Mutating a nanobody against an ABM domain-containing protein

Target, an ABM domain-containing protein: MKHLTVIECPIVFPGENEFGASSIDMLPRLGIAGGLESRHIRVLDERIIAVCIWRSSFCAKLFFDTAWHERAASLWGEAYQIRFEAIENASAA

Starting nanobody, numbered sequentially along its chain: QLQLVESGGGLVQAGGSMRLSCAASRNIATFLVGWHRQAPGKQRELVAKILRRVTYYADSVKGRFTISRDNTKNTVYLQMNSLKVEDTAVYYCAAFDFQEDKEYWGQGTQVTVSS

The two are predicted to dock like this:
């Protein structure tokens, strides 16, 4: 059963010499994160919303493990949210 | 394919001001855009970056430089005030597309600050 994750987080930049955003680096990447089938990133004024589709809930939970949540709390404090939803495949509807 | 073209560089006296522009060939409203500089014999360093309304400045330029964007023109600006001789460098615009995981660079524009 496919699984949806929705991550909402603030934009956080790394230290002074890095071209990048730590918030983006926390997100799953296509071709690297196991079982990630698609992702869509929307960048708002001060926040990022990432919608990810996973092959299964196991793949999603493996990525968003305890260590991931510890890093997220260190980076964003309480200002992030992550939501998990099961998606049932509709047969040829 | 994204093309970035820097403009606005040149010669300026210390204490003066200059505005650099980075014109993009298409919409970059959701891209991370940064200005980097490289002085002769030095490593390239980040000067400022912007993603939407969130900005960052290197300590050496805080209070003197301002990064901004005009999304209707697909352009990012660097306003440089109170220029110092040590600000002399080639200034590069860079953009990062998070959706495609791609980084783009312009060819650079020379800024020379004379005493």

Nothing here has been measured in an assay: all structures and all effects on binding are a model's predictions.

1. What happens when the starting nanobody, our first working design, takes R to M at position 52 in CDR2? Result: The candidate ranks about the same and is not kept. Methionine still touches target V43 and D45 but gives up the salt bridge to D45, the contact with L44 and the hydrogen bond to the V43 backbone. Binder R53 also loses its backbone hydrogen bond with D45. The contacts do not explain why these losses cost so little.

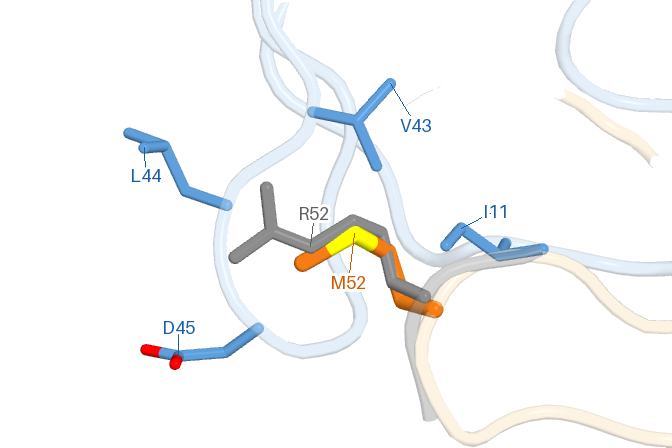
R to M at position 52, with the old side chain in gray, the new one in orange and target I11, V43, L44 and D45 in blue. These views use one predicted model apiece and draw its polar contacts as dashes; only those that persist from model to model count as bonds in the text.

2. How does the binder fare with G to L at position 34 in CDR1 and L to F at position 51 in CDR2? Result: It ranks far worse. In the working design, G34 grazes target F19, while L51 rests against target I11, F13 and V43. The candidate cannot be placed reliably on the target. Both mutations add bulk, so crowding is plausible, but either could be responsible.

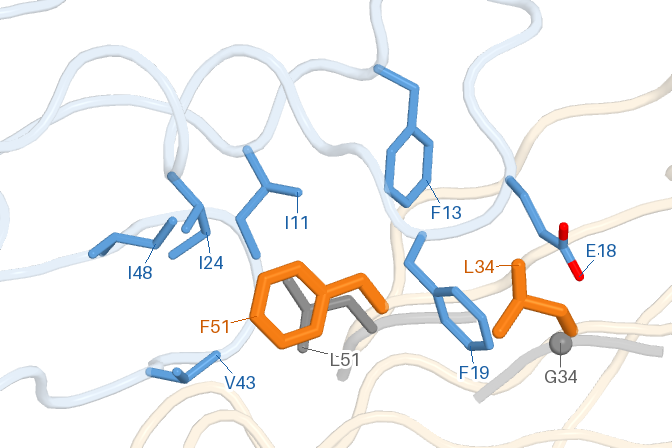
L to F at position 51 and G to L at position 34, near target I11, F13, F19 and V43.

3. What comes of R to K at position 52 in CDR2 together with F to Y at position 96 in CDR3? Result: The pair is predicted to boost binding, and both mutations enter the working design. Lysine keeps the salt bridge to target D45, though not the hydrogen bond to the V43 backbone. Tyrosine stays against target F19 and also reaches I24. Elsewhere, binder F98 gains target I48, while binder L51 loses target F13 and binder R53 loses its backbone bond to D45. Wider nonpolar contact through CDR3 may help, but neither mutation is tested alone.

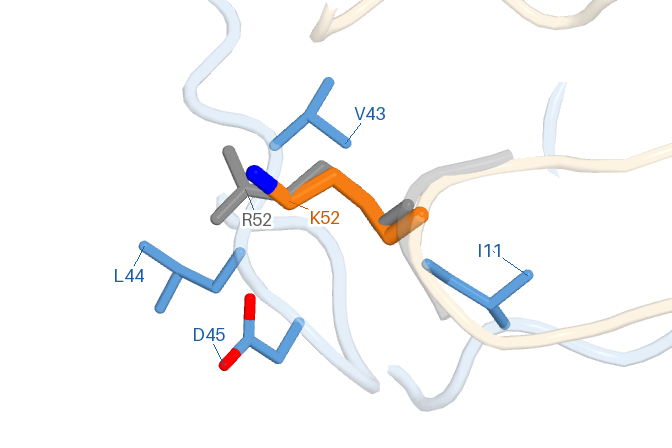
R to K at position 52, beside target I11, V43, L44 and D45.

4. What is the effect of T to N at position 55 in CDR2 and A to I at position 95 in CDR3? Result: This candidate ranks lower and is dropped. Before and after, position 55 only brushes target F13, as position 95 does target F19. Binder F98 loses target I48, although L51 and R53 recover the contacts they lost in candidate 3. The effect is probably indirect, perhaps through the way the loops sit.

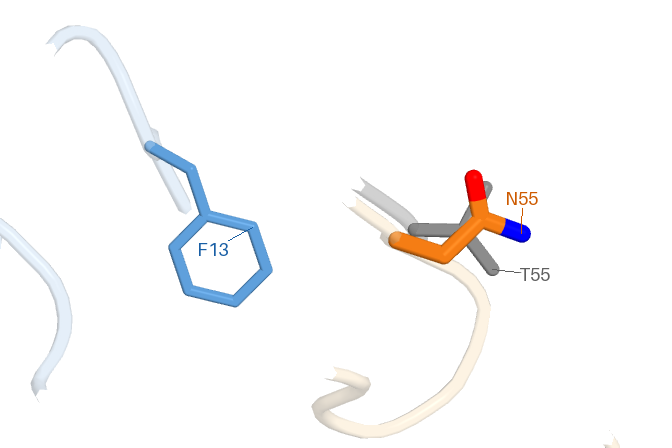
T to N at position 55, with target F13.

5. How do two CDR2 mutations, K to Q at position 49 and Y to F at position 56, affect the design? Result: By the model, it is less likely to bind. Both positions still touch target F13. However, glutamine lacks the hydrogen bonds that lysine makes to the backbone of target E18 and G20, and phenylalanine, having no hydroxyl, loses the bond to the E16 backbone. Binder L32 also leaves target G20, and binder H36 and A94 leave target F19. New contacts, including a hydrogen bond from binder Y96 to target R39, apparently do not compensate.

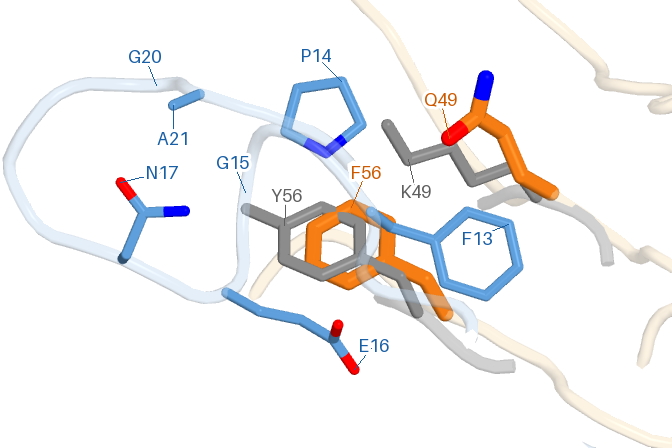
Y to F at position 56 and K to Q at position 49, along target F13, G15, E16 and G20.

6. What about K to R at position 49 with L to I at position 51, both in CDR2? Result: The candidate is a poorer predicted binder. Isoleucine keeps target I11 and V43 and adds F13. Arginine preserves the positive charge but not the hydrogen bonds to the backbone of target E18 and G20. Binder Y56 also loses target G15 and its bond to E16, and binder L32 loses G20. Together with candidate 5, this suggests that lysine's particular shape suits this target loop.

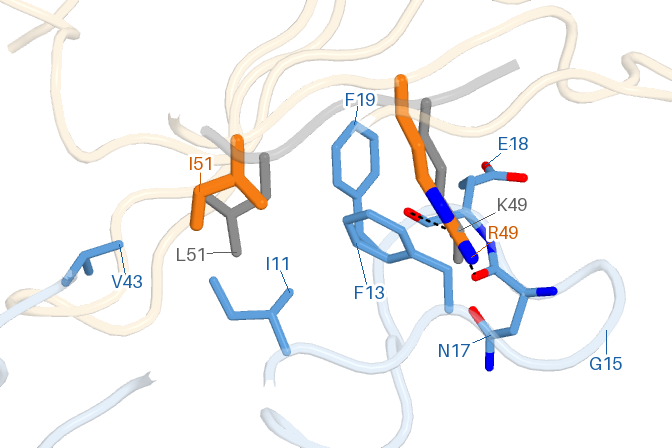
K to R at position 49 and L to I at position 51, among target I11, F13, E18 and V43.

7. Where do T to S at position 30 in CDR1 and K to L at position 52 in CDR2 leave the design? Result: It ranks far lower. Both original residues touch target V43, and K52 also meets target L44 and pairs with D45. No dependable bound arrangement emerges for the candidate. The lost charge is unlikely to be the whole explanation, since uncharged methionine is tolerated in candidate 1. Leucine's branched shape or the loss of threonine's methyl group may matter.

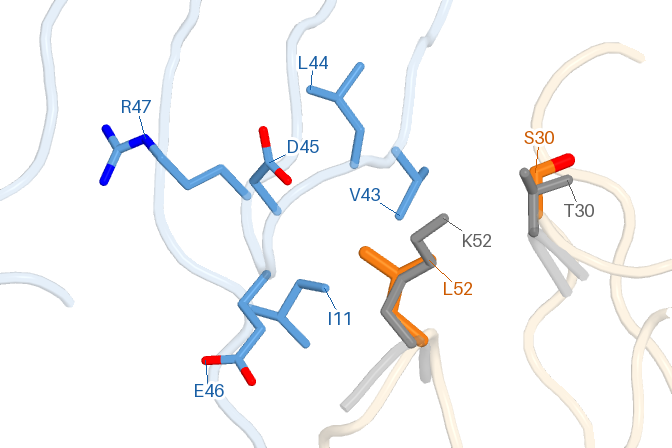
K to L at position 52 and T to S at position 30, near target V43, L44 and D45.

8. What does T to L at position 55 in CDR2 do on its own? Result: The candidate ranks higher and becomes the working design. Leucine, like threonine, makes only glancing contact with target F13, and no other contact changes. The gain belongs to this mutation, but the contacts do not explain it.

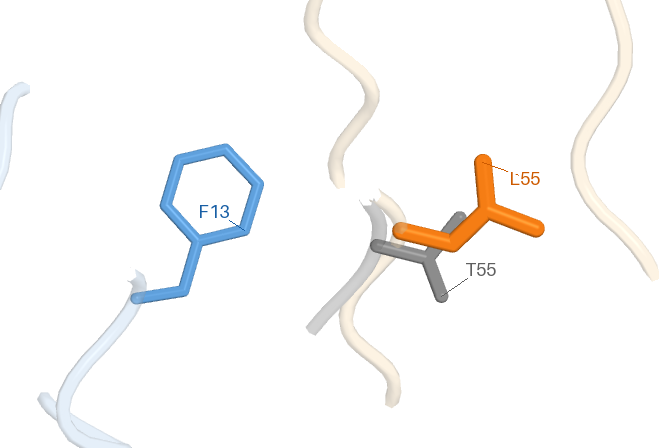
T to L at position 55, shown with target F13.

9. How does the design respond to L to F at position 32 in CDR1 and L to F at position 55 in CDR2? Result: The mutations are predicted to diminish binding greatly. L32 lies against target F13, F19 and G20, whereas phenylalanine keeps F13 and trades the others for I24. Position 55 stays marginal. Binder T30, H36 and L46 lose target V43, F19 and N17, respectively. A ring at position 32 may unsettle the fit around F19, though removing the favorable L55 could also contribute.

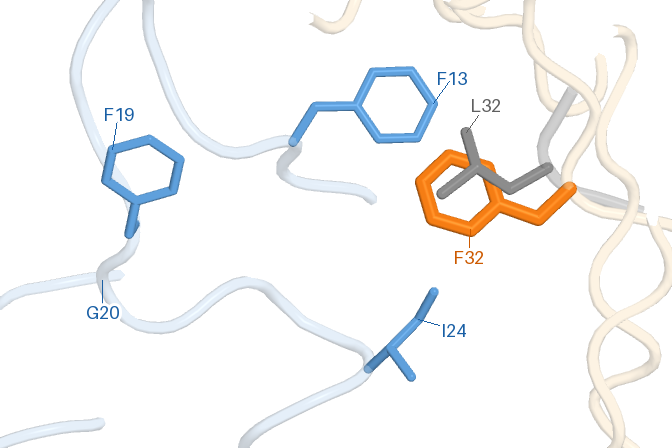
L to F at position 32, amid target F13, F19, G20 and I24.

10. What if L to F at position 55 is paired instead with F to Y at position 98 in CDR3? Result: This candidate ranks far worse. Tyrosine retains target I24, I41 and V43, and its backbone still bonds to R39, but it loses I48. Binder Y96 also loses target I24, and binder T30 loses V43. A hydroxyl may be unwelcome in so nonpolar a patch. Yet F55, which only skims target F13, is shared with candidate 9 and could underlie both declines.

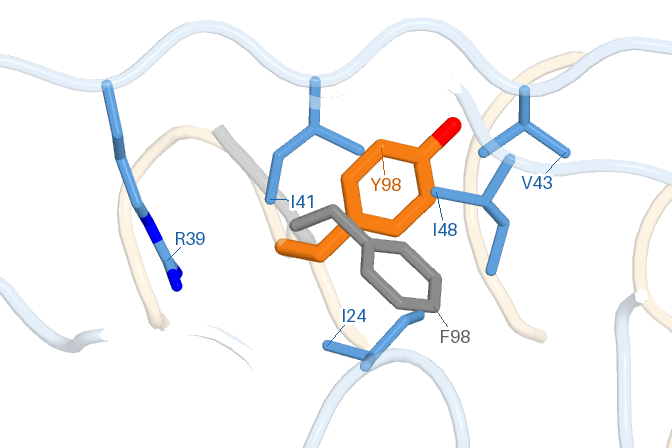
F to Y at position 98, with target I24, R39, I41, V43 and I48.

11. What follows from L to M at position 51 in CDR2 and D to Y at position 101 in CDR3? Result: The design ranks worse. Methionine extends beyond target I11 and V43 to F13, I24 and I48, while binder Y96 loses I24 and binder F98 loses I48. Tyrosine still touches target R29 but exchanges the salt bridge there for a hydrogen bond to R39. Methionine may be competing with its CDR3 neighbors for the same surface, or the lost charge pair may be the larger cost.

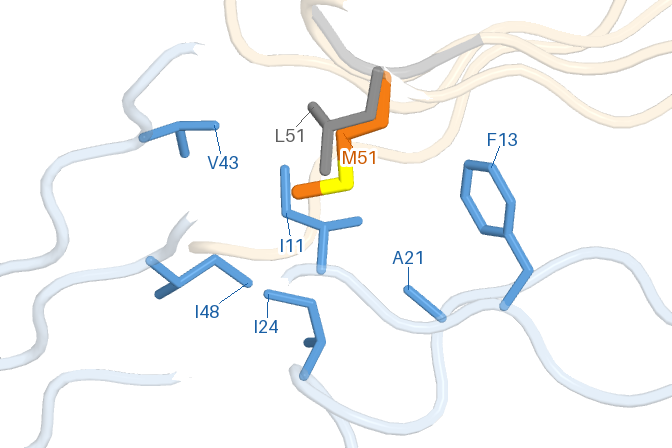
L to M at position 51, among target I11, F13, I24, V43 and I48.

12. How do L to V at position 32 in CDR1 and L to Q at position 55 in CDR2 compare with the working design? Result: The ranking is essentially unchanged, so both leucines stay. The shorter valine holds target F13 and G20 but loses F19, which binder W105 now touches, and several other contacts come and go. Glutamine hardly meets F13. A smaller side chain seems tolerable at position 32, and position 55 apparently need not be hydrophobic, although the two effects could be cancelling.

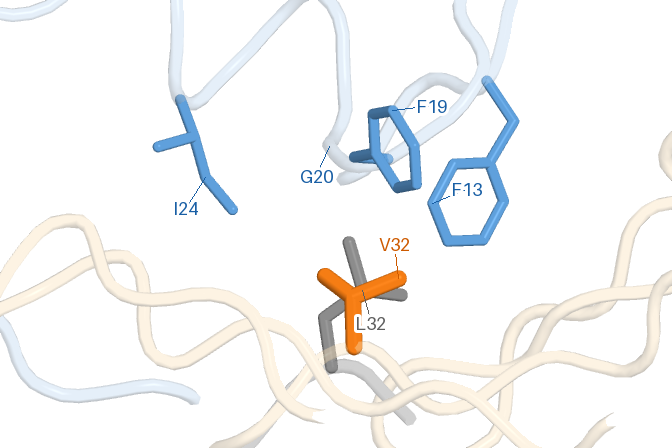
L to V at position 32, beside target F13, F19, G20 and I24.

13. What happens with L to I at position 32 in CDR1 and L to H at position 51 in CDR2? Result: The model finds the candidate far less likely to bind. L32 normally meets target F13, F19 and G20, and L51 meets target I11 and V43. The new complex is too uncertain to read contacts from. Polar histidine on a nonpolar surface is a reasonable suspect, but isoleucine's different branching cannot be excluded.

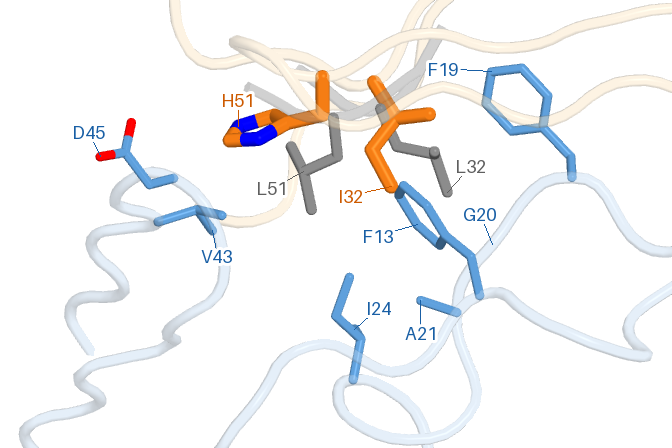
L to I at position 32 and L to H at position 51, near target F13, F19, G20 and V43.

14. What is the outcome of K to H at position 49 in CDR2 and F to D at position 98 in CDR3? Result: This is a much poorer predicted binder. In the working design, K49 touches target F13, and F98 nestles among target I24, I41, V43 and I48. The candidate has no trustworthy placement. Putting a carboxylate where that ring sits is probably costly, though histidine may contribute, since the earlier candidates that replace K49 also rank lower.

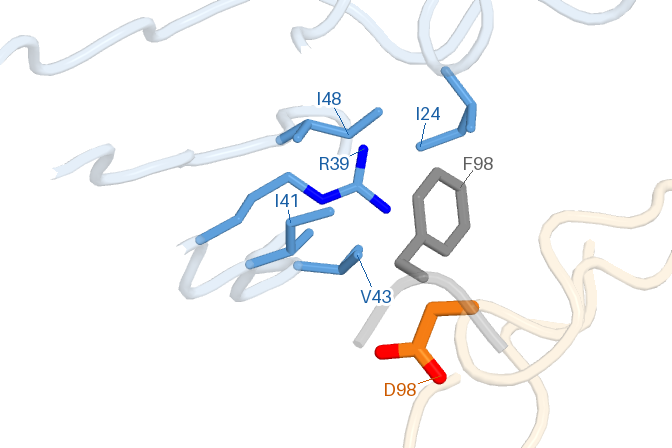
F to D at position 98, facing target I24, R39, I41, V43 and I48.

15. What do A to E at position 29 in CDR1 and Y to H at position 56 in CDR2 bring? Result: The candidate ranks better, and both mutations join the working design. Position 29 has no lasting target contact in either form. Y56 touches only target F13 in this comparison, while histidine also meets E16 and hydrogen-bonds to its backbone. Binder L46 gains target F19. Histidine may hold this loop more consistently, but tyrosine makes the same bond in earlier structures, and an indirect effect of E29 remains possible.

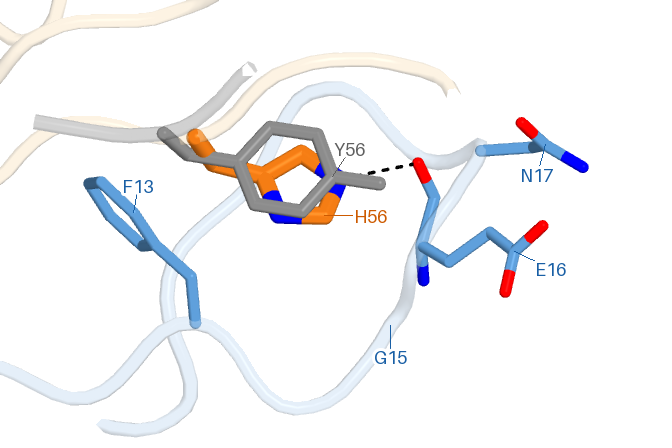
Y to H at position 56, alongside target F13, G15, E16 and N17.

16. How does the design fare with R to N at position 53 in CDR2 and D to G at position 101 in CDR3? Result: It ranks far lower. Asparagine loses the salt bridge to target D45 and scarcely reaches that residue, while glycine loses the bridge to target R29. Binder K52 also stops pairing with D45, and binder T30 and F98 lose target V43 and I48, respectively. Charge pairing appears important, though the two sites cannot be weighed separately.

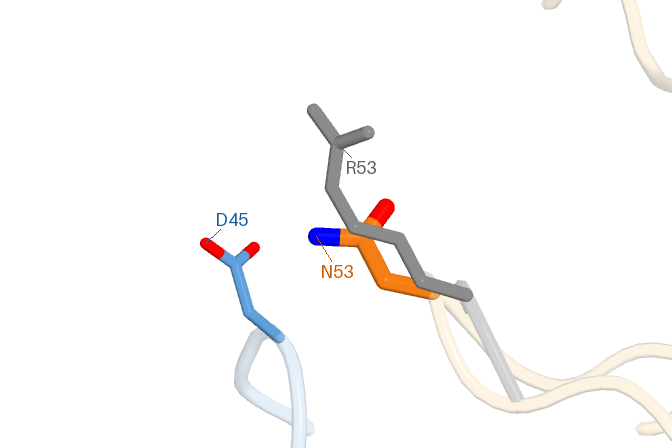
R to N at position 53, with target D45.

17. What comes of K to L at position 52 in CDR2 combined with D to Q at position 101 in CDR3? Result: The pair is predicted to diminish binding sharply. Leucine keeps target V43 and L44 but loses I11 and the D45 salt bridge. Glutamine lies against target R29 and R39 with no charge to complement them. Among other shifts, binder T30 and F98 again lose target V43 and I48. Each mutation echoes an earlier low-ranking candidate, so either may contribute.

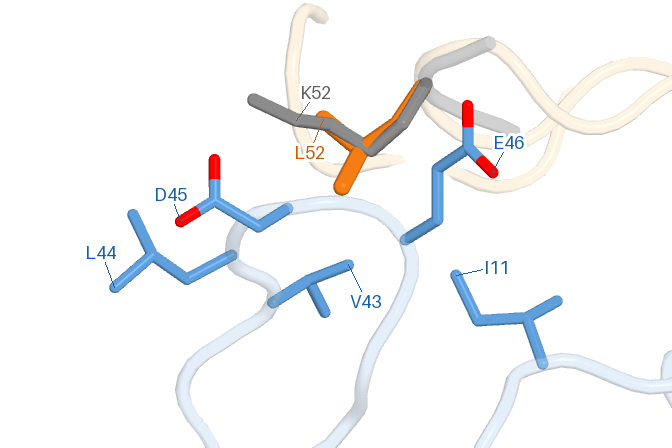
K to L at position 52, next to target I11, V43, L44 and D45.

18. What is the effect of T to W at position 30 in CDR1 and D to Y at position 101 in CDR3? Result: The candidate ranks far worse. Despite its size, tryptophan touches only target V43, as threonine does. Tyrosine again swaps the salt bridge with target R29 for a hydrogen bond to R39. Binder K52 loses its bridge to target D45, and binder H56 its bond to the target E16 backbone. Added bulk may shift the binder, compounding the loss of aspartate's charge.

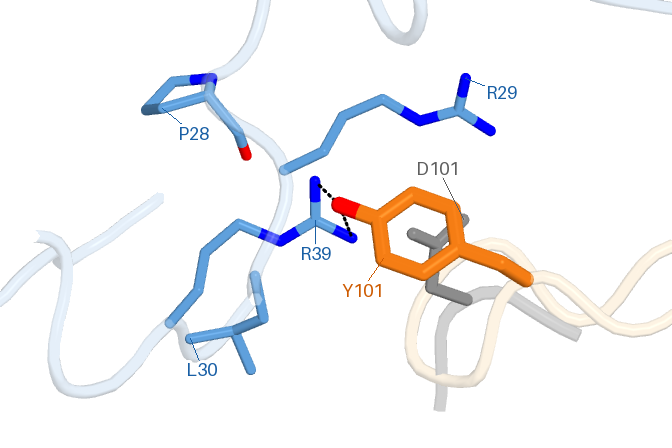
D to Y at position 101, near target P28, R29, L30 and R39.

The best design overall is candidate 15, which ranks far better than the start and has a moderately confident predicted interface. It carries A to E at position 29, R to K at position 52, T to L at position 55, Y to H at position 56 and F to Y at position 96.

Final nanobody: QLQLVESGGGLVQAGGSMRLSCAASRNIETFLVGWHRQAPGKQRELVAKILKRVLHYADSVKGRFTISRDNTKNTVYLQMNSLKVEDTAVYYCAAYDFQEDKEYWGQGTQVTVSS

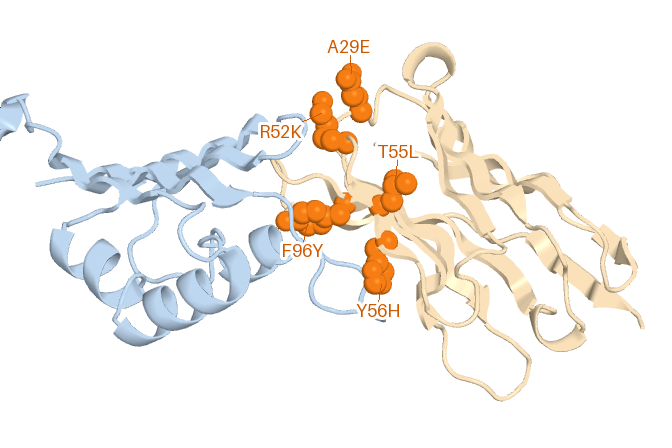
The final complex, with the target in pale blue, the binder in pale orange and the side chains that differ from the start as orange spheres.

For this target, the predictions favor a closely fitted nonpolar center: binder L32 and Y96 against target F19, binder L51 against target I11, F13 and V43, and binder F98 among target I24, I41, V43 and I48. Around it, they favor hydrogen bonds to the target's loop backbone, from lysine at position 49 to E18 and G20 and from histidine at position 56 to E16. They also favor complementary charges, with binder K52 and R53 at target D45 and binder D101 at target R29. Every candidate that replaces D101 ranks lower, whereas position 52 tolerates methionine. Leucine at position 55 improves on threonine for reasons the contacts do not reveal.

Most mutations come in pairs, so the cautions are inferences. The predictions argue against added bulk at binder positions 30, 32 and 34, polar groups at 51 and 98, leucine at 52 and phenylalanine at 55, and against giving up K49 or the salt bridges of R53 and D101.